# Shaping a nanobody against a bacterial conjugal transfer protein

A bulky tryptophan on one helix is the landmark of this site on a bacterial conjugal transfer protein. The binder is a nanobody, numbered sequentially along its chain. All structures and outcomes here reflect a model's predictions, and none comes from an experiment.

Target sequence: MPVHLPPDLNQTRAVCIEAASARYQVPAALIRAVIRQENGCGKRGATNKNGTTDLGCMQINSSHLPWLRGYGITATLVQNDDCLNIQLGAYLLRRSLDAGPDFWRGVGGYNSGTYSAKKEAVNKHYRMQVWDHLVNIWQGR

Starting nanobody: EVQLVESGGGLVQTGDSLRLSCAASGSKVRLYLMAWFRQAPGKQRELVARVSDSGDIKYADFAKVRFTISRDTAKQTVYLQMSSLRPEDTAVYYCAVATRSSDYWGQGTQVTVSS

Structure prediction before any mutation:
Amino acid sequence: MPVHLPPDLNQTRAVCIEAASARYQVPAALIRAVIRQENGCGKRGATNKNGTTDLGCMQINSSHLPWLRGYGITATLVQNDDCLNIQLGAYLLRRSLDAGPDFWRGVGGYNSGTYSAKKEAVNKHYRMQVWDHLVNIWQGR
Amino acid sequence: EVQLVESGGGLVQTGDSLRLSCAASGSKVRLYLMAWFRQAPGKQRELVARVSDSGDIKYADFAKVRFTISRDTAKQTVYLQMSSLRPEDTAVYYCAVATRSSDYWGQGTQVTVSS
């Protein structure tokens, strides 16, 4: 175990990550890498240029709140309940992986949305950063 | 379930070349990230090179000039061509791959470079 634990290795979050991985069939290491890339655990959301905010560990965009409210899920829960946040993030990541033209462009789509050639540079920036986190996780870091 | 078999390691002399192979077998799942790591005695495992299904390749600084990673998608095999080997390249070389749901590690192949 590393001396300084990354946010995905917090005991409560680690259990939630494994559960989300099993439920949505997303590799647990990839969920961990996205949590590290988003760096949102325990932090207040910031406002994006379009007026939305990104909430919690996996930086769930507030544009999802209308449909989440149908399930009784509030912005406060998404921001503060790590396990709920990670479940939602894993669900959205699964959808992005399925929508991408290949796996790693699907990873990039978690950040940049539906892939198109115009988005290649932004998509590549994000997926390469997630890739670096994944390698660190594989190394036990 | 994916099974990985590394091969191509051995004892060589300084300046020699080796080609490591990692063959993935098992279920018909696509491999989305393939990587080589190495671990020398008493040291931490370190990345050597990686390649993804999107065509991205990245090398560790020590490998940029002397090593080349490649893959054969049809055979589900990843290769590491090592040239100009030095004693400090002595290590167990591990293959790692990722599928959509899991990652897998090989058992390793020993590379020993004598002076």

That tryptophan is the target's W138, which initially meets the nanobody's CDR1, CDR3 and framework. Every mutation is made in the nanobody, and each variant is compared with the best design so far.

## 1. D53S

Q: D53 in CDR2 lies against the target's D102, a like charge, and F103, whose backbone it hydrogen bonds. What does D53S do?

A: Predicted affinity falls, and the variant has no reliable placement. Serine removes the repulsion but may be too short to keep the hydrogen bond.

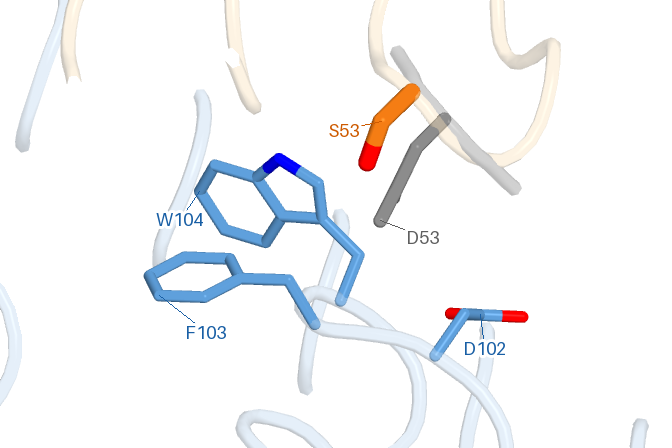
D53S near the target's D102, F103 and W104, with the old side chain gray, the new one orange and target residues blue. Here and below, any dashes link polar atoms that lie close in one sampled model; some don't hold up in repeat predictions, and the text doesn't count them.

## 2. D53E

Q: What if the same aspartate, beside the target's D102 and F103, keeps its charge but lengthens through D53E?

A: This is predicted to impair binding, and the pose is uncertain. Since serine also loses ground, aspartate's particular reach and shape may matter here.

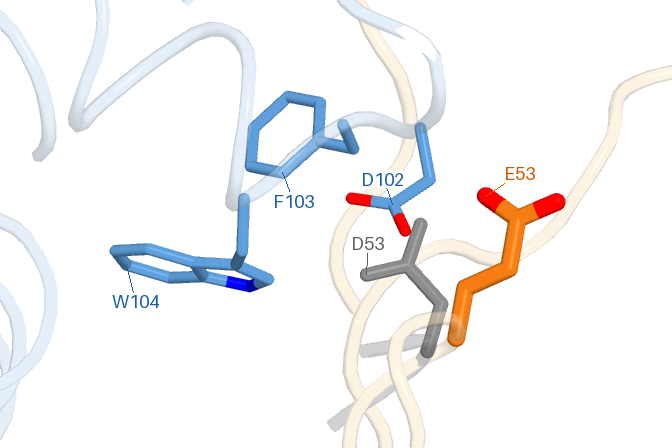
D53E with the target's D102, F103 and W104.

## 3. R100K

Q: R100 in CDR3 forms a salt bridge with the target's D98, close to the target's positively charged R94. How does R100K fare?

A: Predicted affinity is lower, with no dependable pose. Lysine keeps the charge, so the cost may come from losing arginine's longer reach and flat tip.

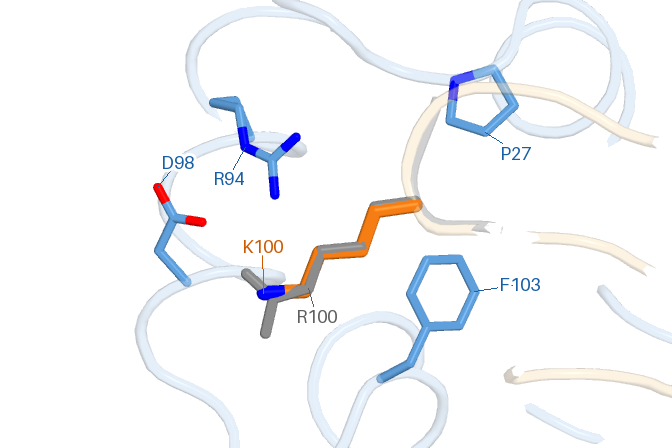
R100K with the target's P27, R94, D98 and F103.

## 4. D56E

Q: D56 in CDR2 makes salt bridges with the target's K124 and R127 and rests on M128 and W131. What follows from D56E?

A: Predicted affinity falls, and the model cannot settle on a complex. The charge is unchanged, which suggests that the extra length fits poorly.

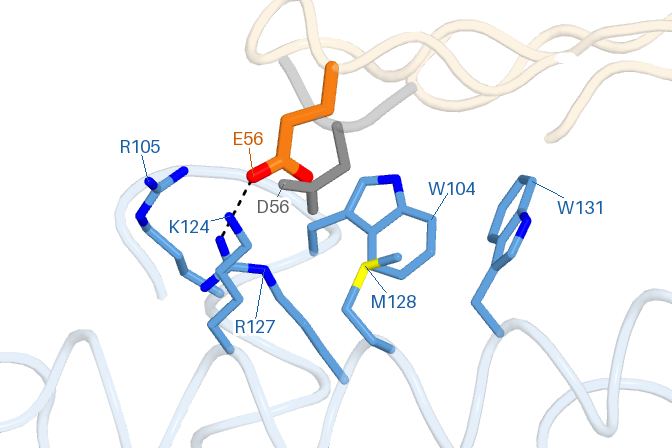
D56E with the target's W104, R105, K124, R127, M128 and W131.

## 5. S54F

Q: S54 in CDR2 sits against the target's R105. What happens with the aromatic mutation S54F?

A: It is predicted to impair binding, and no trustworthy pose emerges. A ring can stack on arginine, but this one may be too bulky for the spot.

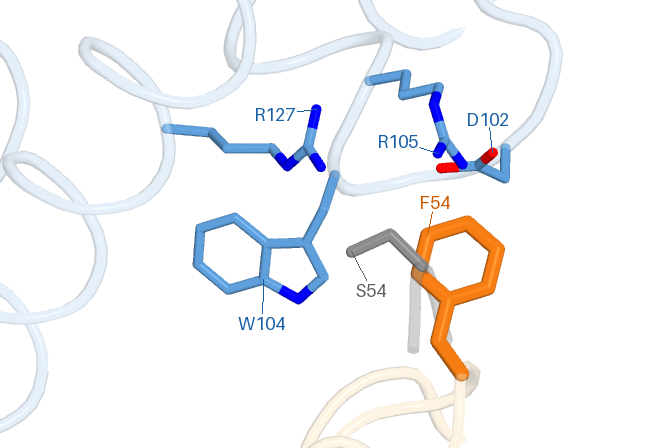
S54F with the target's D102, W104, R105 and R127.

## 6. S52T

Q: S52 in CDR2 nestles against the target's W104 and W131. What is the effect of adding a methyl group with S52T?

A: Predicted affinity is lower, and the placement is doubtful. Threonine's branch may crowd the tryptophans or disturb the loop.

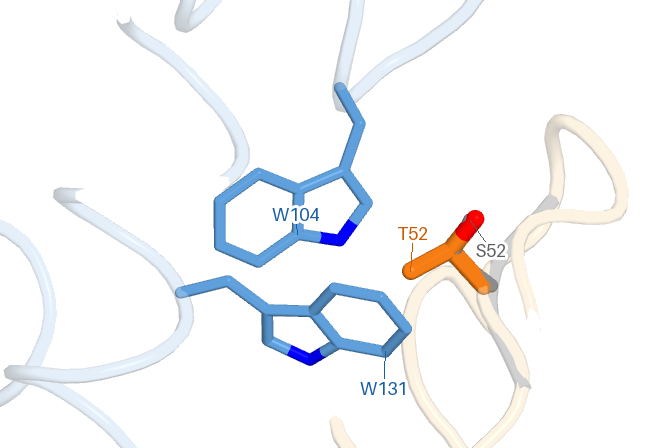
S52T laid onto the earlier design's pose, with the target's W104 and W131.

## 7. S101L

Q: S101 in CDR3 only grazes the target's loop residues Q25, V26 and P27. What does the hydrophobic mutation S101L bring?

A: Predicted affinity is about the same, and the mutation is not kept. The pose is too uncertain to say whether leucine reaches that loop.

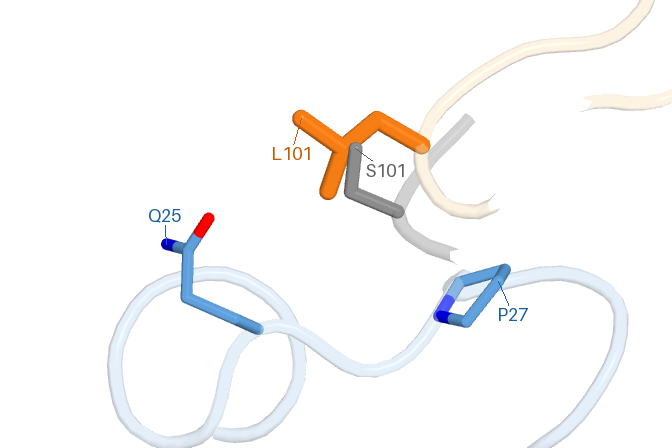
S101L with the target's Q25 and P27.

## 8. S101D

Q: What if that serine, at the fringe of the target's Q25 to P27 loop, gains a charge through S101D?

A: Predicted affinity hardly moves, so serine stays. Aspartate just brushes the target's Q25, and the binder's R100 loses its salt bridge to the target's D98. Position 101 seems peripheral, and that bridge alone may not explain the preference for arginine at 100.

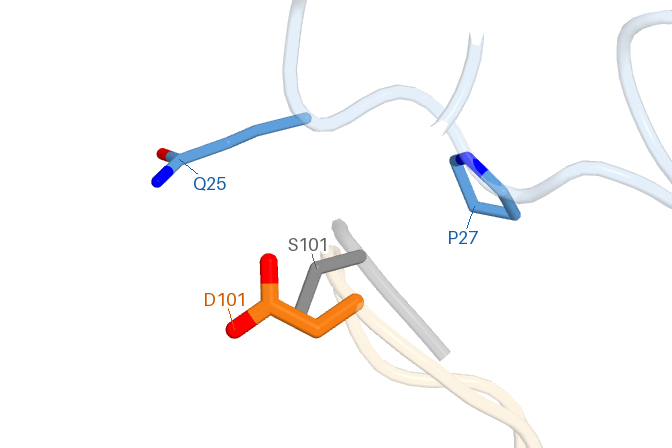
S101D with the target's Q25 and P27.

## 9. S52D

Q: The binder's S52 contacts the target's W104 and W131. How does an acid fare there, in S52D?

A: Predicted affinity falls, without a credible pose. A charge may be hard to bury against these rings, and aspartate, like threonine, is larger than serine.

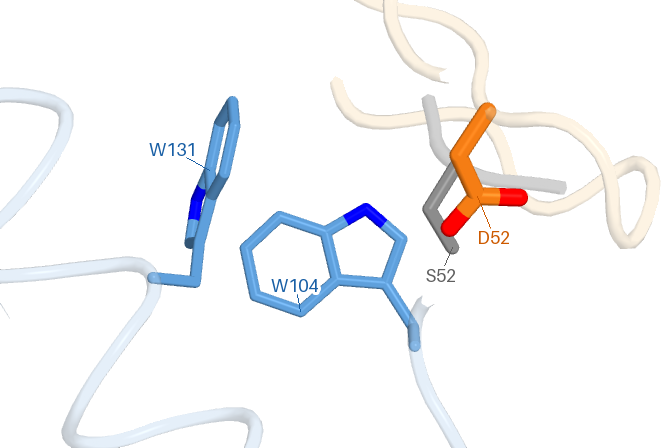
S52D with the target's W104 and W131.

## 10. L33F

Q: L33 in CDR1 touches the target's W104, W131, L134 and W138. What comes of L33F?

A: Predicted affinity rises, making this the best design so far. F33 lies against the target's W104, R127, M128 and W131, and its broad ring plausibly suits the tryptophans better than leucine does.

The surrounding contacts shift too. The binder's A35 meets the target's W131, and its D53 pairs with the target's R127. Its Y32 gives up contact with the target's F103 and a backbone hydrogen bond to W104. A backbone hydrogen bond to the target's Q139 passes from the binder's R45 to L47.

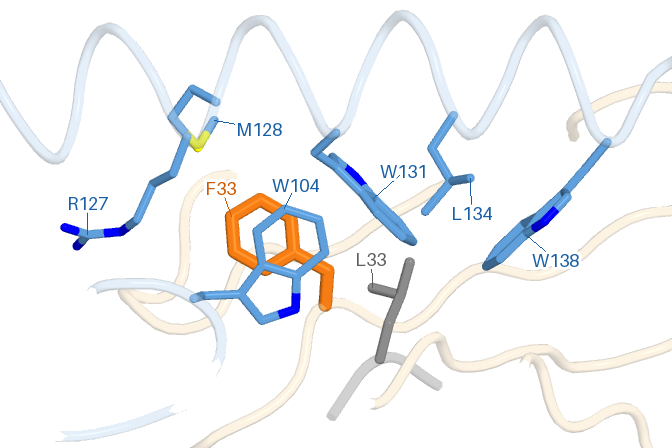
L33F with the target's W104, R127, M128, W131, L134 and W138.

## 11. Y32L

Q: With F33 in place, Y32 in CDR1 only skims the target's W104. What does Y32L do?

A: The mutation is predicted to impair binding and leaves the pose unresolved. So light a contact does not explain the loss, though tyrosine may help shape the loop.

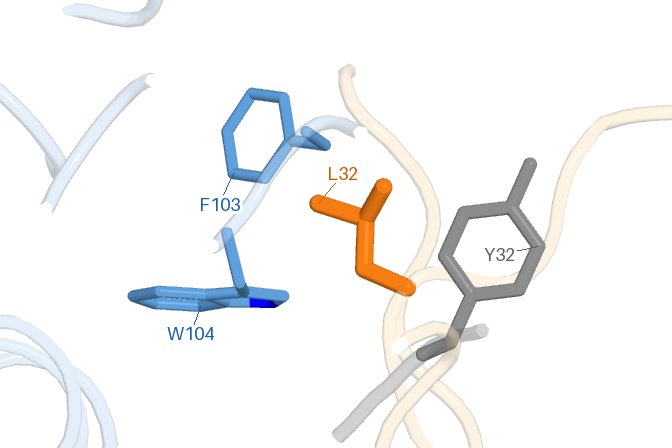
Y32L with the target's F103 and W104.

## 12. S52T

Q: In the F33 design, the binder's S52 makes only faint contact with the target's M128. How does S52T fare in this setting?

A: Predicted affinity falls sharply, and no convincing pose is found. The faint contact cannot account for this. Together with the earlier mutations at 52, it suggests that CDR2 itself needs a small residue here.

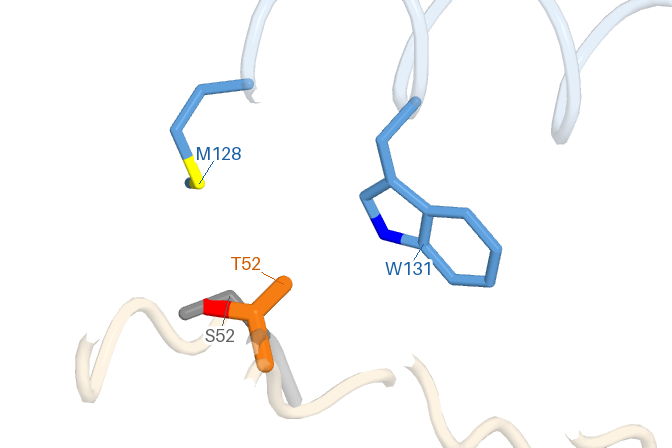
S52T laid onto the earlier design's pose, with the target's M128 and W131.

## 13. A98L

Q: The binder's A98, in CDR3, rests on the target's W138. What happens when A98L enlarges it?

A: Predicted affinity is far higher, and this becomes the best design so far. L98 reaches the target's P27, F103, W104, L134 and W138, apparently filling a hydrophobic hollow that alanine leaves open.

The binder's Y32 regains its contact with the target's F103 and its backbone hydrogen bond to W104. The binder's F33 trades the target's R127 and M128 for L134, while its A35 leaves the target's W131.

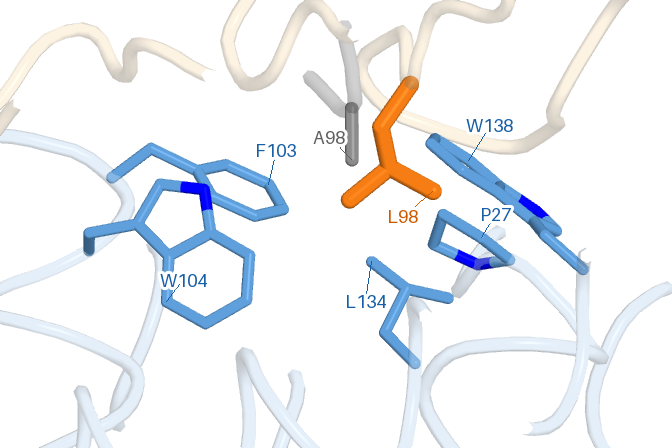
A98L with the target's P27, F103, W104, L134 and W138.

## 14. S102A

Q: S102 in CDR3 lightly touches the target's P27. What does removing its hydroxyl with S102A do?

A: Predicted affinity is lower, so serine remains. Alanine touches P27 just as lightly, leaving no local explanation, but the hydroxyl may steady CDR3.

Elsewhere, the binder's Y32 loses its backbone hydrogen bond to the target's W104, and its F33 leaves the target's V135. Its R100 gains contact with the target's F103, and its L47 replaces R45 in bonding to the target's Q139.

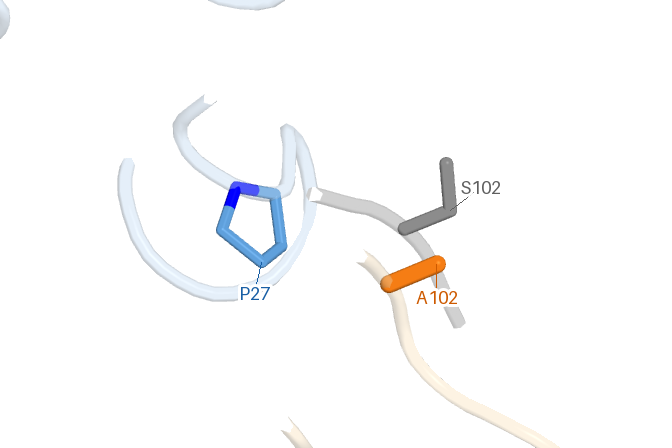
S102A with the target's P27.

## 15. D56N

Q: The binder's D56 still forms salt bridges with the target's K124 and R127 and leans on M128 and W131. What follows from the neutral mutation D56N?

A: It is predicted to improve binding and is kept. N56 contacts only the target's W131, giving up the salt bridges. Given the result with glutamate, a short, uncharged side chain may sit more comfortably beside this ring.

The binder's Y32 now lies against the target's W104. Its R45 switches its hydrogen bond from the target's Q139 to the backbone of W138, and its L47 bonds to Q139 instead. Its R50 loses both contact with the target's W131 and the salt bridge to D132.

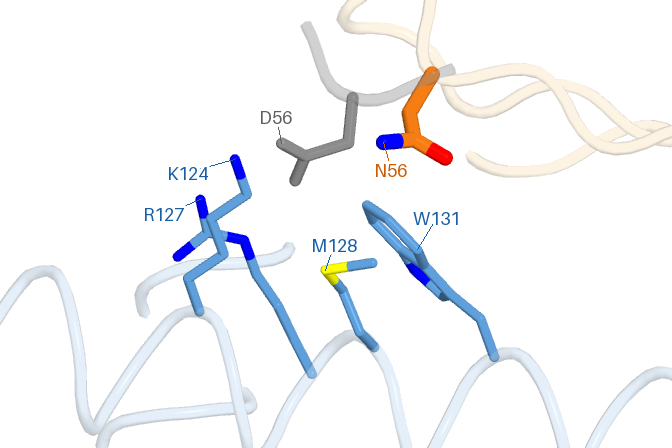
D56N with the target's K124, R127, M128 and W131.

## What this target wants

The best design overall combines L33F, A98L and D56N. Its predicted affinity is far higher than that of the start, and its interface is modelled with confidence.

Final nanobody: EVQLVESGGGLVQTGDSLRLSCAASGSKVRLYFMAWFRQAPGKQRELVARVSDSGNIKYADFAKVRFTISRDTAKQTVYLQMSSLRPEDTAVYYCAVLTRSSDYWGQGTQVTVSS

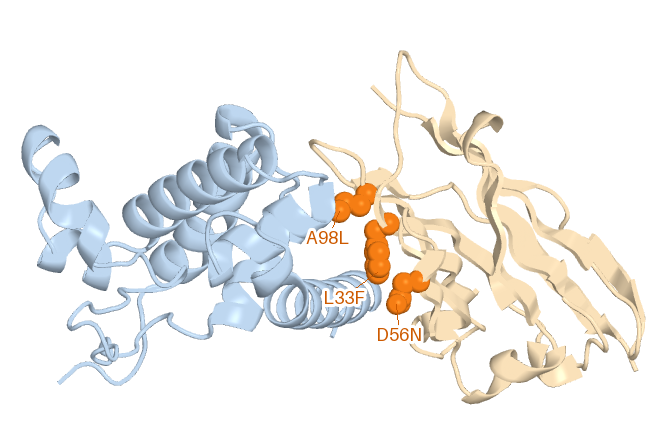
The whole final complex, with the target pale blue, the binder pale orange and the side chains that differ from the start as orange spheres.

The predictions favor hydrophobic coverage of the target's aromatic patch. The binder needs an aromatic ring at 33, spanning the target's W104, W131, L134, V135 and W138, and a leucine-sized side chain at 98, against the target's P27, F103, W104 and W138. The binder's Y32 adds a ring beside the target's F103 and W104. Its F37, A96, D103 and W105 also surround the target's W138, though these are untested.

Around this core, the predictions favor a binder with small serine at 52, neutral asparagine at 56 and arginine at 100, along with the original D53, S54 and S102. Position 101 appears tolerant. They argue against extra bulk at 52 and 54, longer acids at 53 and 56, and assuming that a salt bridge is essential or a lightly touching residue expendable.